Target, large ribosomal subunit protein eL18: MAKKIRKTNPVLVQLVRYLKIKSHENNAPIWKDIAERLERPLKNWANVNISRIERYANENEVVIVPGKVLSCGDLSKKITIAAWSFSKKAREKIEKAGGRCISIEQLVEENPEGKNVRIIG

Starting binder, a nanobody (VHH): EVQLVESGGGLVQPGGSLTLSCAASGFTLDYKTLAWYRQAPGKKRELVAFITFDSTALYMDSVKGRFTISRDNAKNSVYLQMNSLRAEDTAVYYCAAPDEETMEESWGQGTLVTVSS

Here is the predicted structure of the unmutated complex.
């Protein structure tokens, strides 16, 4: 019920801490939401194929996936996607459509207040 | 075979500077997060800083403002610029490339930094 941070990856632990701090500093509840999703066991993380992003996201949107972006499907929309990780093929497809693959940390730096960010996963 | 080779350690006076390097072989650092850790004598290995696949850097409070992490994907390398070194920075420094799927880490052998008068 309390904190459920996994102890096997100090980089992940630091990301979770960073997100909670930035949520408080910028009055941006989305970062705390993402941090809590990342505190879940790895088997419960989002694993989101490009086809799902194409279906639910709009052209020129910013999407955050609290997990991994996978390569199944095609993407025709220009979308900025932040995630914990991307498969190589997923990254190639996103960039070919004119979009961007960024880290969750970079998204927080670019958009500290978390406005107009869609969560998929 | 995956290998990470740290270099650049040495003996330096307090207030001095060093640049550590981490060169990867057997895999590409493109699109991977890399981290620097350190282990002082008698202490547990601790995270120092990491740099994301898109070059966003985060630092532990103890080194913020003094250390800068950077990457050069063309050279398959990550660097740690250490300035204003203090005695408490004395440690063996390691770079690591954790696998984001399995959380298995690939470690180098480390490079010793000694900060002493």
């Amino acid at each position: 019920m309390a904190k459920k941070i996994r102890k096997t990856n100090p980089v992940l632990v630091q990301l979770v801490r960073y997100l909670k701090i930035k949520s408080h500093e910028n009055n941006a509840p989305i970062w705390k939401d993402i941090a809590e999703r990342l505190e879940r066991p790895l088997k419960n993380w989002a694993n989101v194929n490009i086809s799902r992003i194409e279906r639910y996201a709009n052209e020129n949107e910013v999407v955050i996936v609290p997990g991994k972006v996978l390569s199944c499907g095609d993407l025709s929309k220009k979308i900025t996607i932040a995630a914990w990780s991307f498969s190589k093929k997923a990254r190639e497809k996103i960039e070919k459509a004119g979009g961007r693959c960024i880290s969750i940390e970079q998204l927080v730096e670019e958009n500290p207040e978390g406005k107009n960010v869609r969560i998929i996963g | 075979e995956v290998q990470l080779v740290e270099s650049g350690g040495g003996l330096v006076q307090p207030g001095g500077s060093l640049t550590l390097s981490c060169a990867a072989s057997g895999f590409t650092l493109d699109y991977k997060t890399l981290a620097w850790y350190r282990q002082a004598p008698g202490k547990k290995r601790e995270l120092v800083a990491f740099i994301t696949f898109d070059s966003t850097a985060l630092y532990m409070d103890s080194v913020k403002g003094r250390f800068t992490i950077s990457r050069d994907n063309a050279k398959n390398s990550v660097y740690l610029q250490m300035n204003s070194l203090r005695a408490e920075d004395t440690a063996v420094y390691y770079c690591a490339a954790p696998d984001e799927e399995t959380m298995e880490e690939s470690w180098g052998q480390g490079t010793l930094v000694t900060v002493s008068s």

The site on the target spans several structural elements. A helix presents Pro10, Val11, Gln14, Arg17 and Tyr18, and a strand from Cys101 to Ser103 leads into another helix bearing Glu105 and Gln106. The loop from Trp84 to Ser87 also contributes, as do Asn9, Leu42, Lys68 and Arg91. Residues are numbered sequentially along each chain, not by an antibody scheme. All structures and binding outcomes here come from a model, and none has been measured.

In the starting design, which is the first baseline, the binder's framework residues Tyr37 and Leu47 lie against the helix around target Pro10, and its Asp61 pairs with target Arg17. CDR2 covers the region around target Ser103, CDR3 reaches the target's Trp84 loop, and Tyr31 of CDR1 rests on target Arg91.

T52G+Y59V is predicted to bind more weakly than the baseline. Binder Thr52, in CDR2, sits against target Ser103 and Glu105, whereas glycine only grazes that glutamate. Binder Tyr59 has a marginal contact with target Gln14 that valine does not maintain, and neighbouring binder Leu58 loses target Glu105. Glycine probably leaves a gap and loosens the loop, though the two mutations cannot be judged separately.

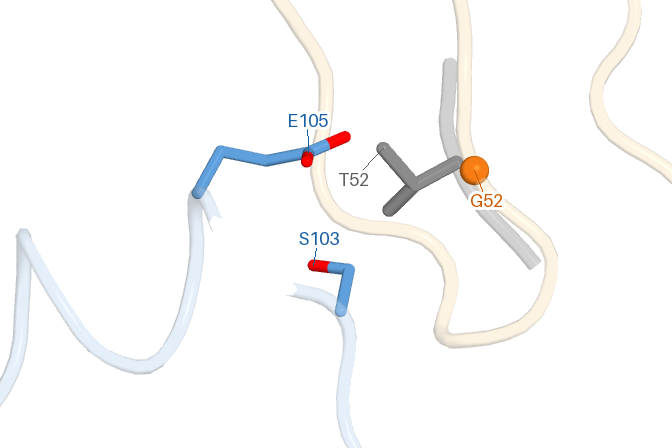
T52G beside target Ser103 and Glu105, with the old side chain in gray, the new residue in orange and target residues in blue. Dashes in these pictures mark polar contacts in a single prediction; the text goes by what most predictions agree on, which may be fewer bonds.

E100R makes the starting design far less likely to bind, by the model. Binder Glu100, in CDR3, lies against target Ser85. With arginine there, the model cannot place the binder reliably, so there are no new contacts to explain the result. The baseline is unchanged.

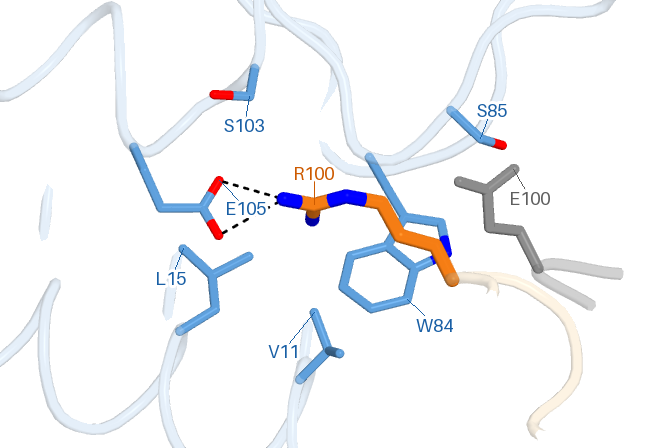
E100R among target Val11, Leu15, Trp84, Ser85, Ser103 and Glu105.

D54W+P98A is predicted to destabilize the complex severely. Binder Asp54, in CDR2, hydrogen-bonds to both the backbone and the side chain of target Ser103 and touches Ile102 and Gln106, while Pro98 in CDR3 only brushes target Asn9. The variant has no dependable binding geometry. Tryptophan cannot accept hydrogen bonds as a carboxylate does and needs much more room, which is a plausible cause, but removing the proline may also contribute.

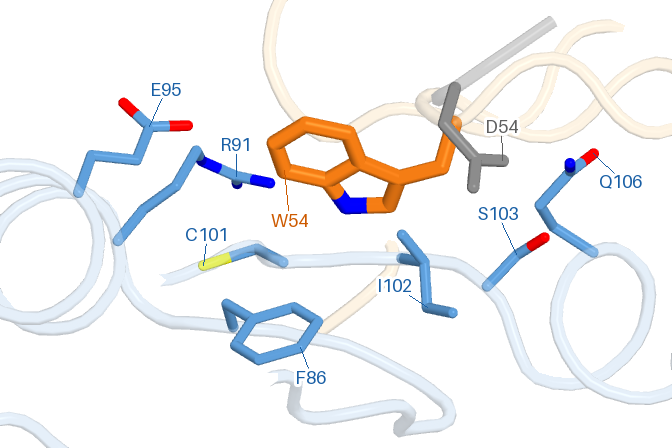
D54W, with the variant laid onto the earlier design's pose, near target Phe86, Arg91, Ile102, Ser103 and Gln106.

F53I gives a much poorer predicted binder. The ring of binder Phe53, in CDR2, lies across target Phe86, Ile102 and Ser103. Isoleucine keeps Phe86 and Ile102 but misses Ser103. Farther away, binder Leu47 loses target Gln14 and binder Thr56 loses target Glu105. Since both side chains are hydrophobic, the reach and flat shape of the ring seem to be what help seat the binder.

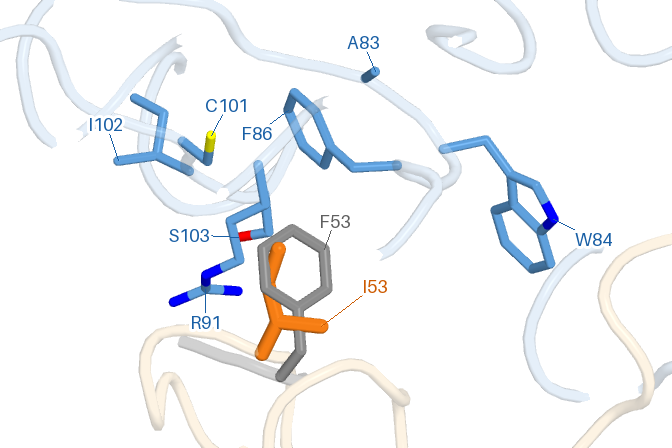
F53I with target Trp84, Phe86, Arg91 and the stretch from Cys101 to Ser103.

T56V is predicted to stabilize the complex. Binder Thr56, in CDR2, contacts target Glu105 and Gln106 and hydrogen-bonds to the latter. Valine, nearly the same shape with a methyl in place of the hydroxyl, gives up that bond but still touches both residues. A hydrogen bond that competes with water is often worth little, and a nonpolar group may fit better against the carbon stems of these polar side chains. This variant becomes the baseline.

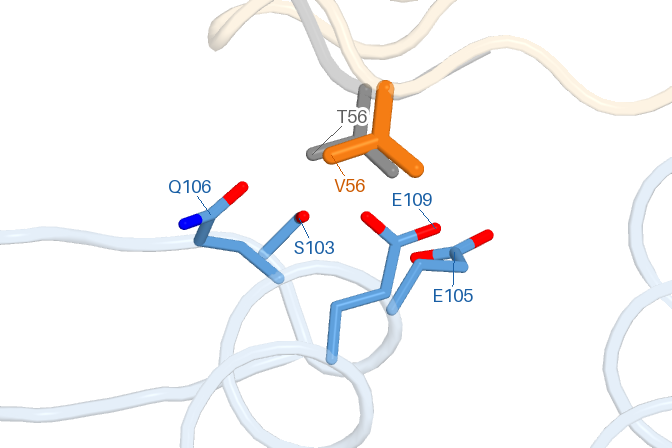
T56V next to target Ser103, Glu105, Gln106 and Glu109.

E100R, now made on the Val56 baseline, is predicted to bind more tightly. Where binder Glu100 touches target Ser85, arginine lies against target Trp84, makes a backbone hydrogen bond to it, and forms a salt bridge with target Glu105. Elsewhere in CDR3, Glu101 gains target Ser87 and Met103 gains target Ile5. In CDR2, Phe53 lets go of target Phe86 and Arg91, and Asp54 of target Ile102.

A long side chain with a positive tip appears well suited to a spot that offers both an aromatic ring and an acid. Yet the same mutation fares very badly alongside binder Thr56, and the contacts do not show why the background matters so much. Arg100 is carried forward together with Val56.

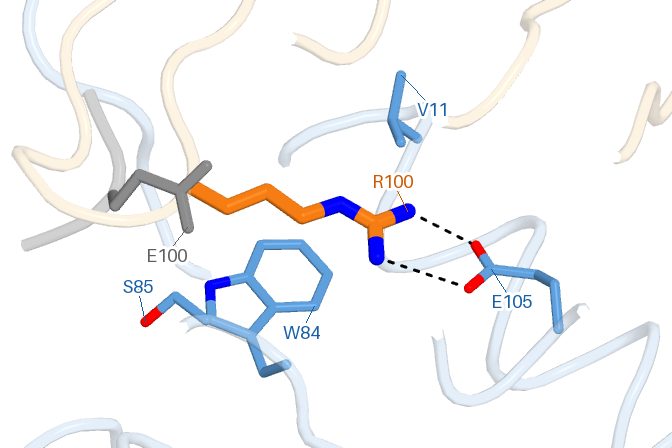
E100R with target Val11, Trp84, Ser85 and Glu105.

With R100I, the design is far less likely to bind, by the model. Isoleucine still touches target Trp84 and adds Trp45 and Lys68, but the backbone hydrogen bond and the salt bridge to target Glu105 disappear, and the binder settles in a different position. Its Phe53 and Asp54 regain target Phe86 and Ile102, respectively, while its Glu101 loses target Ser87 and its Met103 loses target Ile5 and Trp84. Hydrophobic contact alone apparently cannot replace the length and charge of arginine.

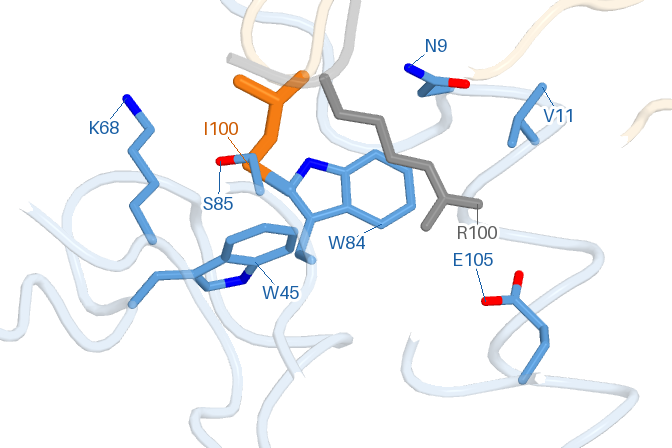
R100I amid target Trp45, Lys68, Trp84, Ser85 and Glu105.

Y31I+M103L is a poorer predicted binder than the baseline. In CDR1, isoleucine keeps the tyrosine's contact with target Arg91. In CDR3, Met103 nestles against target Ile5, Leu42 and Trp84, and its backbone hydrogen-bonds to that of Ile5. Leucine retains only Trp84 from this set and picks up target Arg6. Gains elsewhere, including binder Phe53 against target Arg91, do not compensate. The contacts point toward position 103, but a cost from Y31I cannot be excluded.

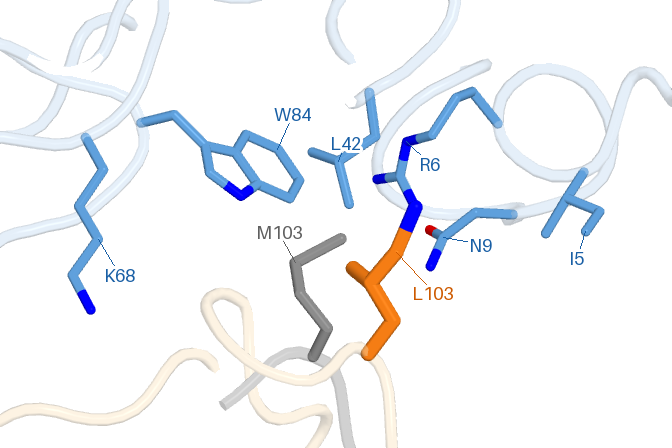
M103L with target Ile5, Arg6, Asn9, Leu42, Lys68 and Trp84.

E101K is predicted to destabilize the complex greatly. Binder Glu101 rests on target Ser87 in the baseline, and in the starting design it forms a salt bridge with target Lys68. With lysine in its place the binder moves, leaving the new side chain only skimming target Ser103 and Gln106 and taking binder Leu47 off target Val11. Repulsion from target Lys68 is a reasonable explanation.

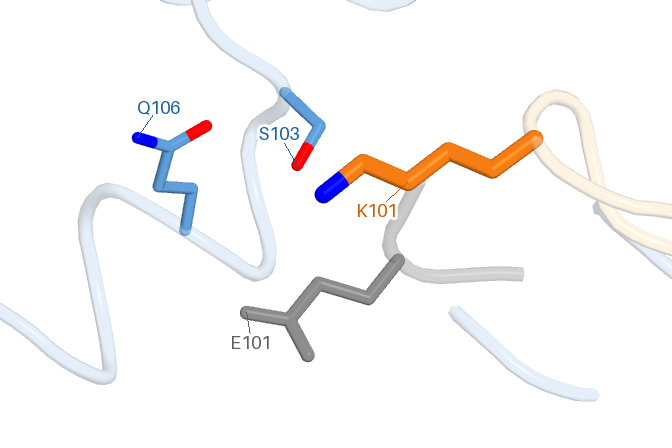
E101K, with the old binder laid onto the new pose, near target Ser103 and Gln106.

F53G+D54V is predicted to bind far more weakly. In the baseline, binder Phe53 covers target Cys101, Ile102 and Ser103, while binder Asp54 hydrogen-bonds to that serine and touches target Gln106. The variant removes ring and carboxylate together, and the model finds no convincing arrangement of the two proteins. This suggests that CDR2 anchors the binder on the strand, without showing how much each mutation costs.

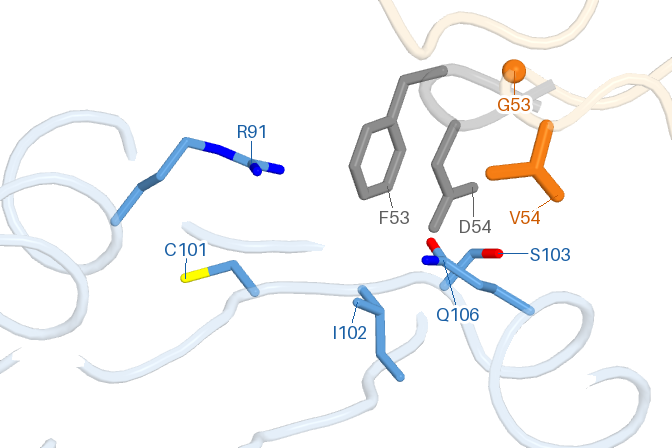
D54V and F53G beside target Arg91, Cys101, Ile102, Ser103 and Gln106.

M103I leaves the design less likely to bind, by the model. Isoleucine gives up the methionine's contacts with target Ile5, Leu42 and Trp84, along with the backbone hydrogen bond, and makes only glancing contact with target Thr8. Binder Glu101 trades target Ser87 for a salt bridge with Lys68, and binder Leu47 loses target Val11. Taken with the leucine variant, this suggests that flexible, unbranched methionine fits here better than a branched residue of similar size.

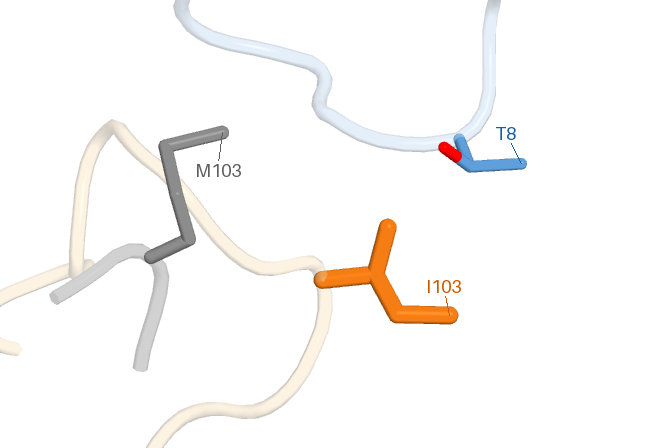
M103I, with the old binder laid onto the new pose, near target Thr8.

F50D yields a far poorer predicted binder. Binder Phe50, at the start of CDR2, presses against target Val11 and Gln14, as does framework Leu47. No reliable complex emerges with aspartate. The likely problem is that a short, charged side chain gives up the ring's nonpolar contact and brings a negative charge near target Val11 and Glu105.

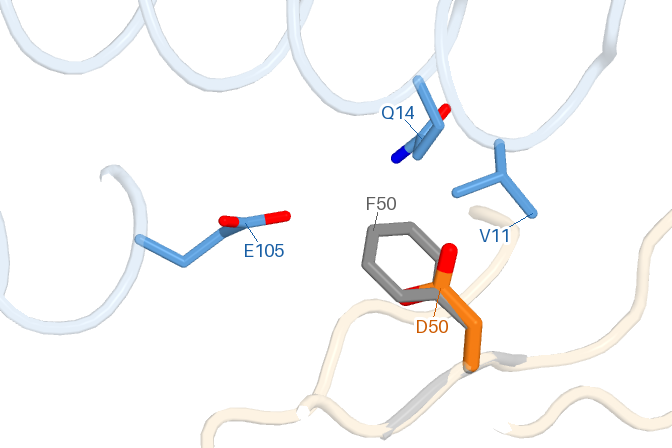
F50D, with the variant laid onto the earlier design's pose, beside target Val11, Gln14 and Glu105.

F50W+E105Y is predicted to destabilize the complex sharply. Tryptophan leaves the phenylalanine's place on target Val11 and Gln14 and hydrogen-bonds to target Glu105 instead. The binder's own Glu105, in CDR3, has a backbone-to-backbone hydrogen bond with target Lys3, which tyrosine exchanges for contact with target Pro10. The binder is displaced, and its Phe53, Asp54 and Glu101 lose target Cys101, Gln106 and Ser87, respectively. The larger ring may not fit against the helix, although either mutation could drive the movement.

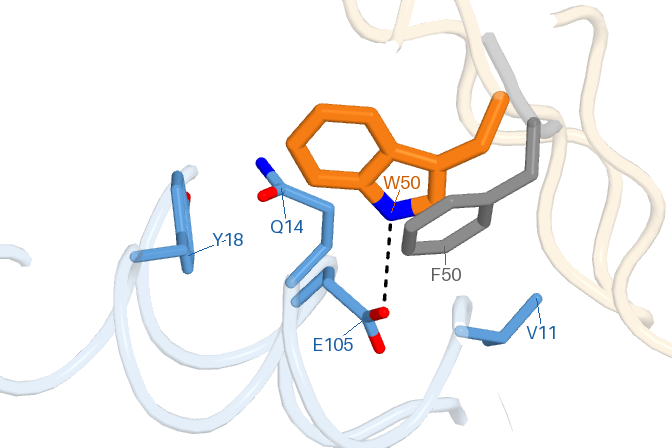
F50W with target Val11, Gln14, Tyr18 and Glu105.

L29I+P98L is a better predicted binder than the baseline. Binder position 29, in CDR1, has no lasting contact with the target as either residue. In CDR3, Pro98 only skims target Ile5 and Val11, whereas leucine sits against Val11 and Trp84. Binder Met103 loses target Leu42. Leucine probably fills nonpolar space between the target's helix and loop, though an indirect contribution from L29I remains possible. Both mutations join Val56 and Arg100 in the baseline.

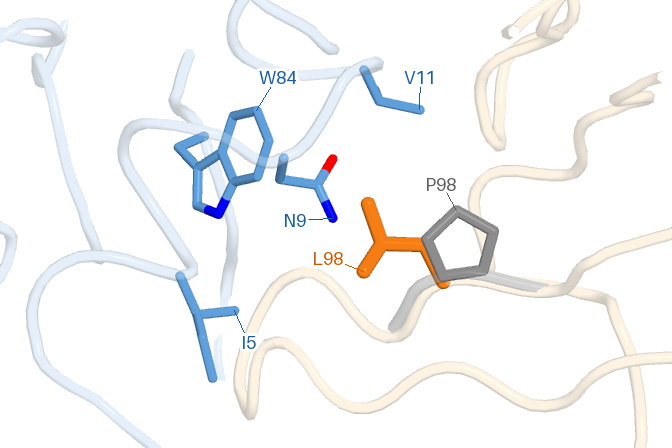
P98L among target Ile5, Asn9, Val11 and Trp84.

F50K+D54Q is predicted to bind more weakly. Binder Lys50 keeps the ring's contacts with target Val11 and Gln14, hydrogen-bonds to the Val11 backbone and to Gln14, and forms a salt bridge with target Glu105. Binder Gln54 preserves the aspartate's bonds to target Ser103, adds one to the Cys101 backbone and touches Ile102. Among other adjustments, binder Leu58 trades target Glu105 for Gln14. These contacts alone do not explain the decline. The new polar bonds may fail to repay the cost of stripping water from flexible side chains and holding them still.

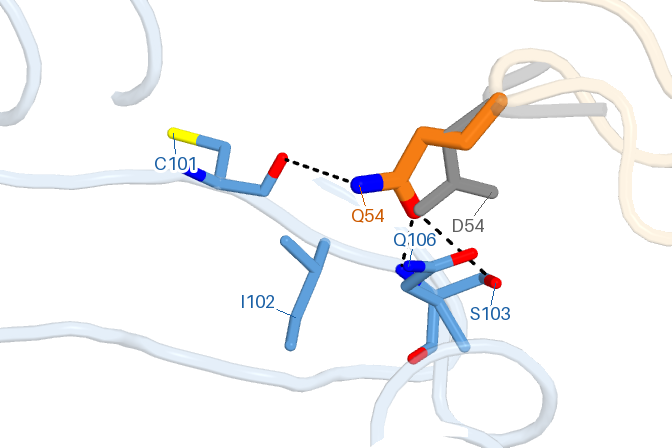
D54Q beside target Cys101, Ile102, Ser103 and Gln106.

E105Q leaves predicted binding essentially unchanged. In this baseline, binder Glu105 only brushes target Asn9. Glutamine hydrogen-bonds to Asn9, touches target Ile5 and pairs its backbone with that of target Lys3. Binder Met60, Leu98 and Thr102 also gain contacts, with target Gln14, Ile5 and Lys4, respectively. Most of these additions involve the target's N-terminal segment, which may be too mobile for them to count for much. The mutation is not carried forward.

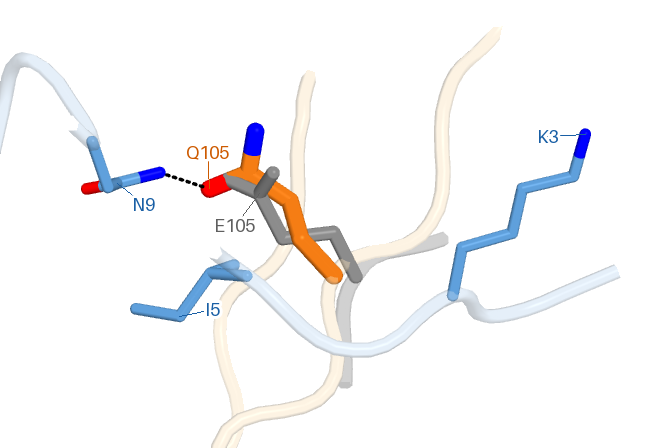
E105Q with target Lys3, Ile5 and Asn9.

The best design overall carries L29I+T56V+P98L+E100R. It is predicted to bind far more tightly than the starting design, and the model is confident in its interface.

Final sequence: EVQLVESGGGLVQPGGSLTLSCAASGFTIDYKTLAWYRQAPGKKRELVAFITFDSVALYMDSVKGRFTISRDNAKNSVYLQMNSLRAEDTAVYYCAALDRETMEESWGQGTLVTVSS

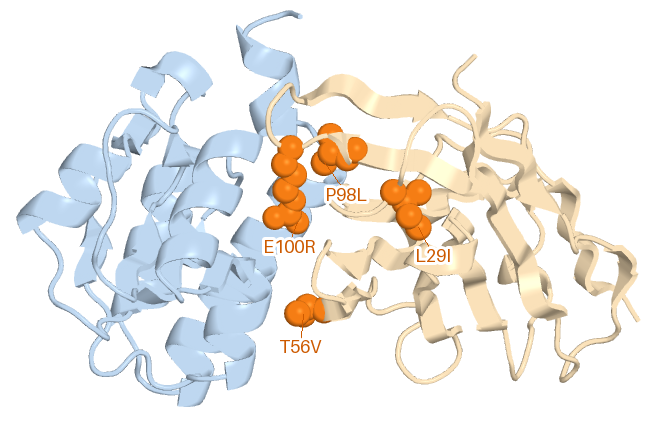
The whole final complex, with the target in pale blue, the binder in pale orange and the side chains that differ from the start as orange spheres.

Against this target, the predictions favor a binder that holds the strand around target Ser103 with CDR2. That means an aromatic ring at binder position 53, a compact hydrogen-bond acceptor such as aspartate at 54, a small nonpolar residue at 56, and probably threonine over glycine at 52. On the target helix bearing Pro10, Val11 and Gln14, they favor phenylalanine at binder position 50. Framework Tyr37, Leu47 and Asp61 also contact this helix, though no variant tests them.

In CDR3, the predictions favor surrounding target Trp84 with leucine at 98 (tested only together with Ile29), methionine at 103 and arginine at 100. The arginine also reaches target Glu105, and it helps only once binder Val56 is present. At binder position 101, near target Lys68, glutamate is strongly preferred to lysine.

The model disfavors removing the CDR2 rings, placing an acid at 50, or using branched side chains at 100 or 103, and the paired variants with tryptophan at 50 or 54 fare very poorly too. Extra hydrogen bonds are not enough to improve predicted binding, which seems to depend more on a close fit and well-placed charges.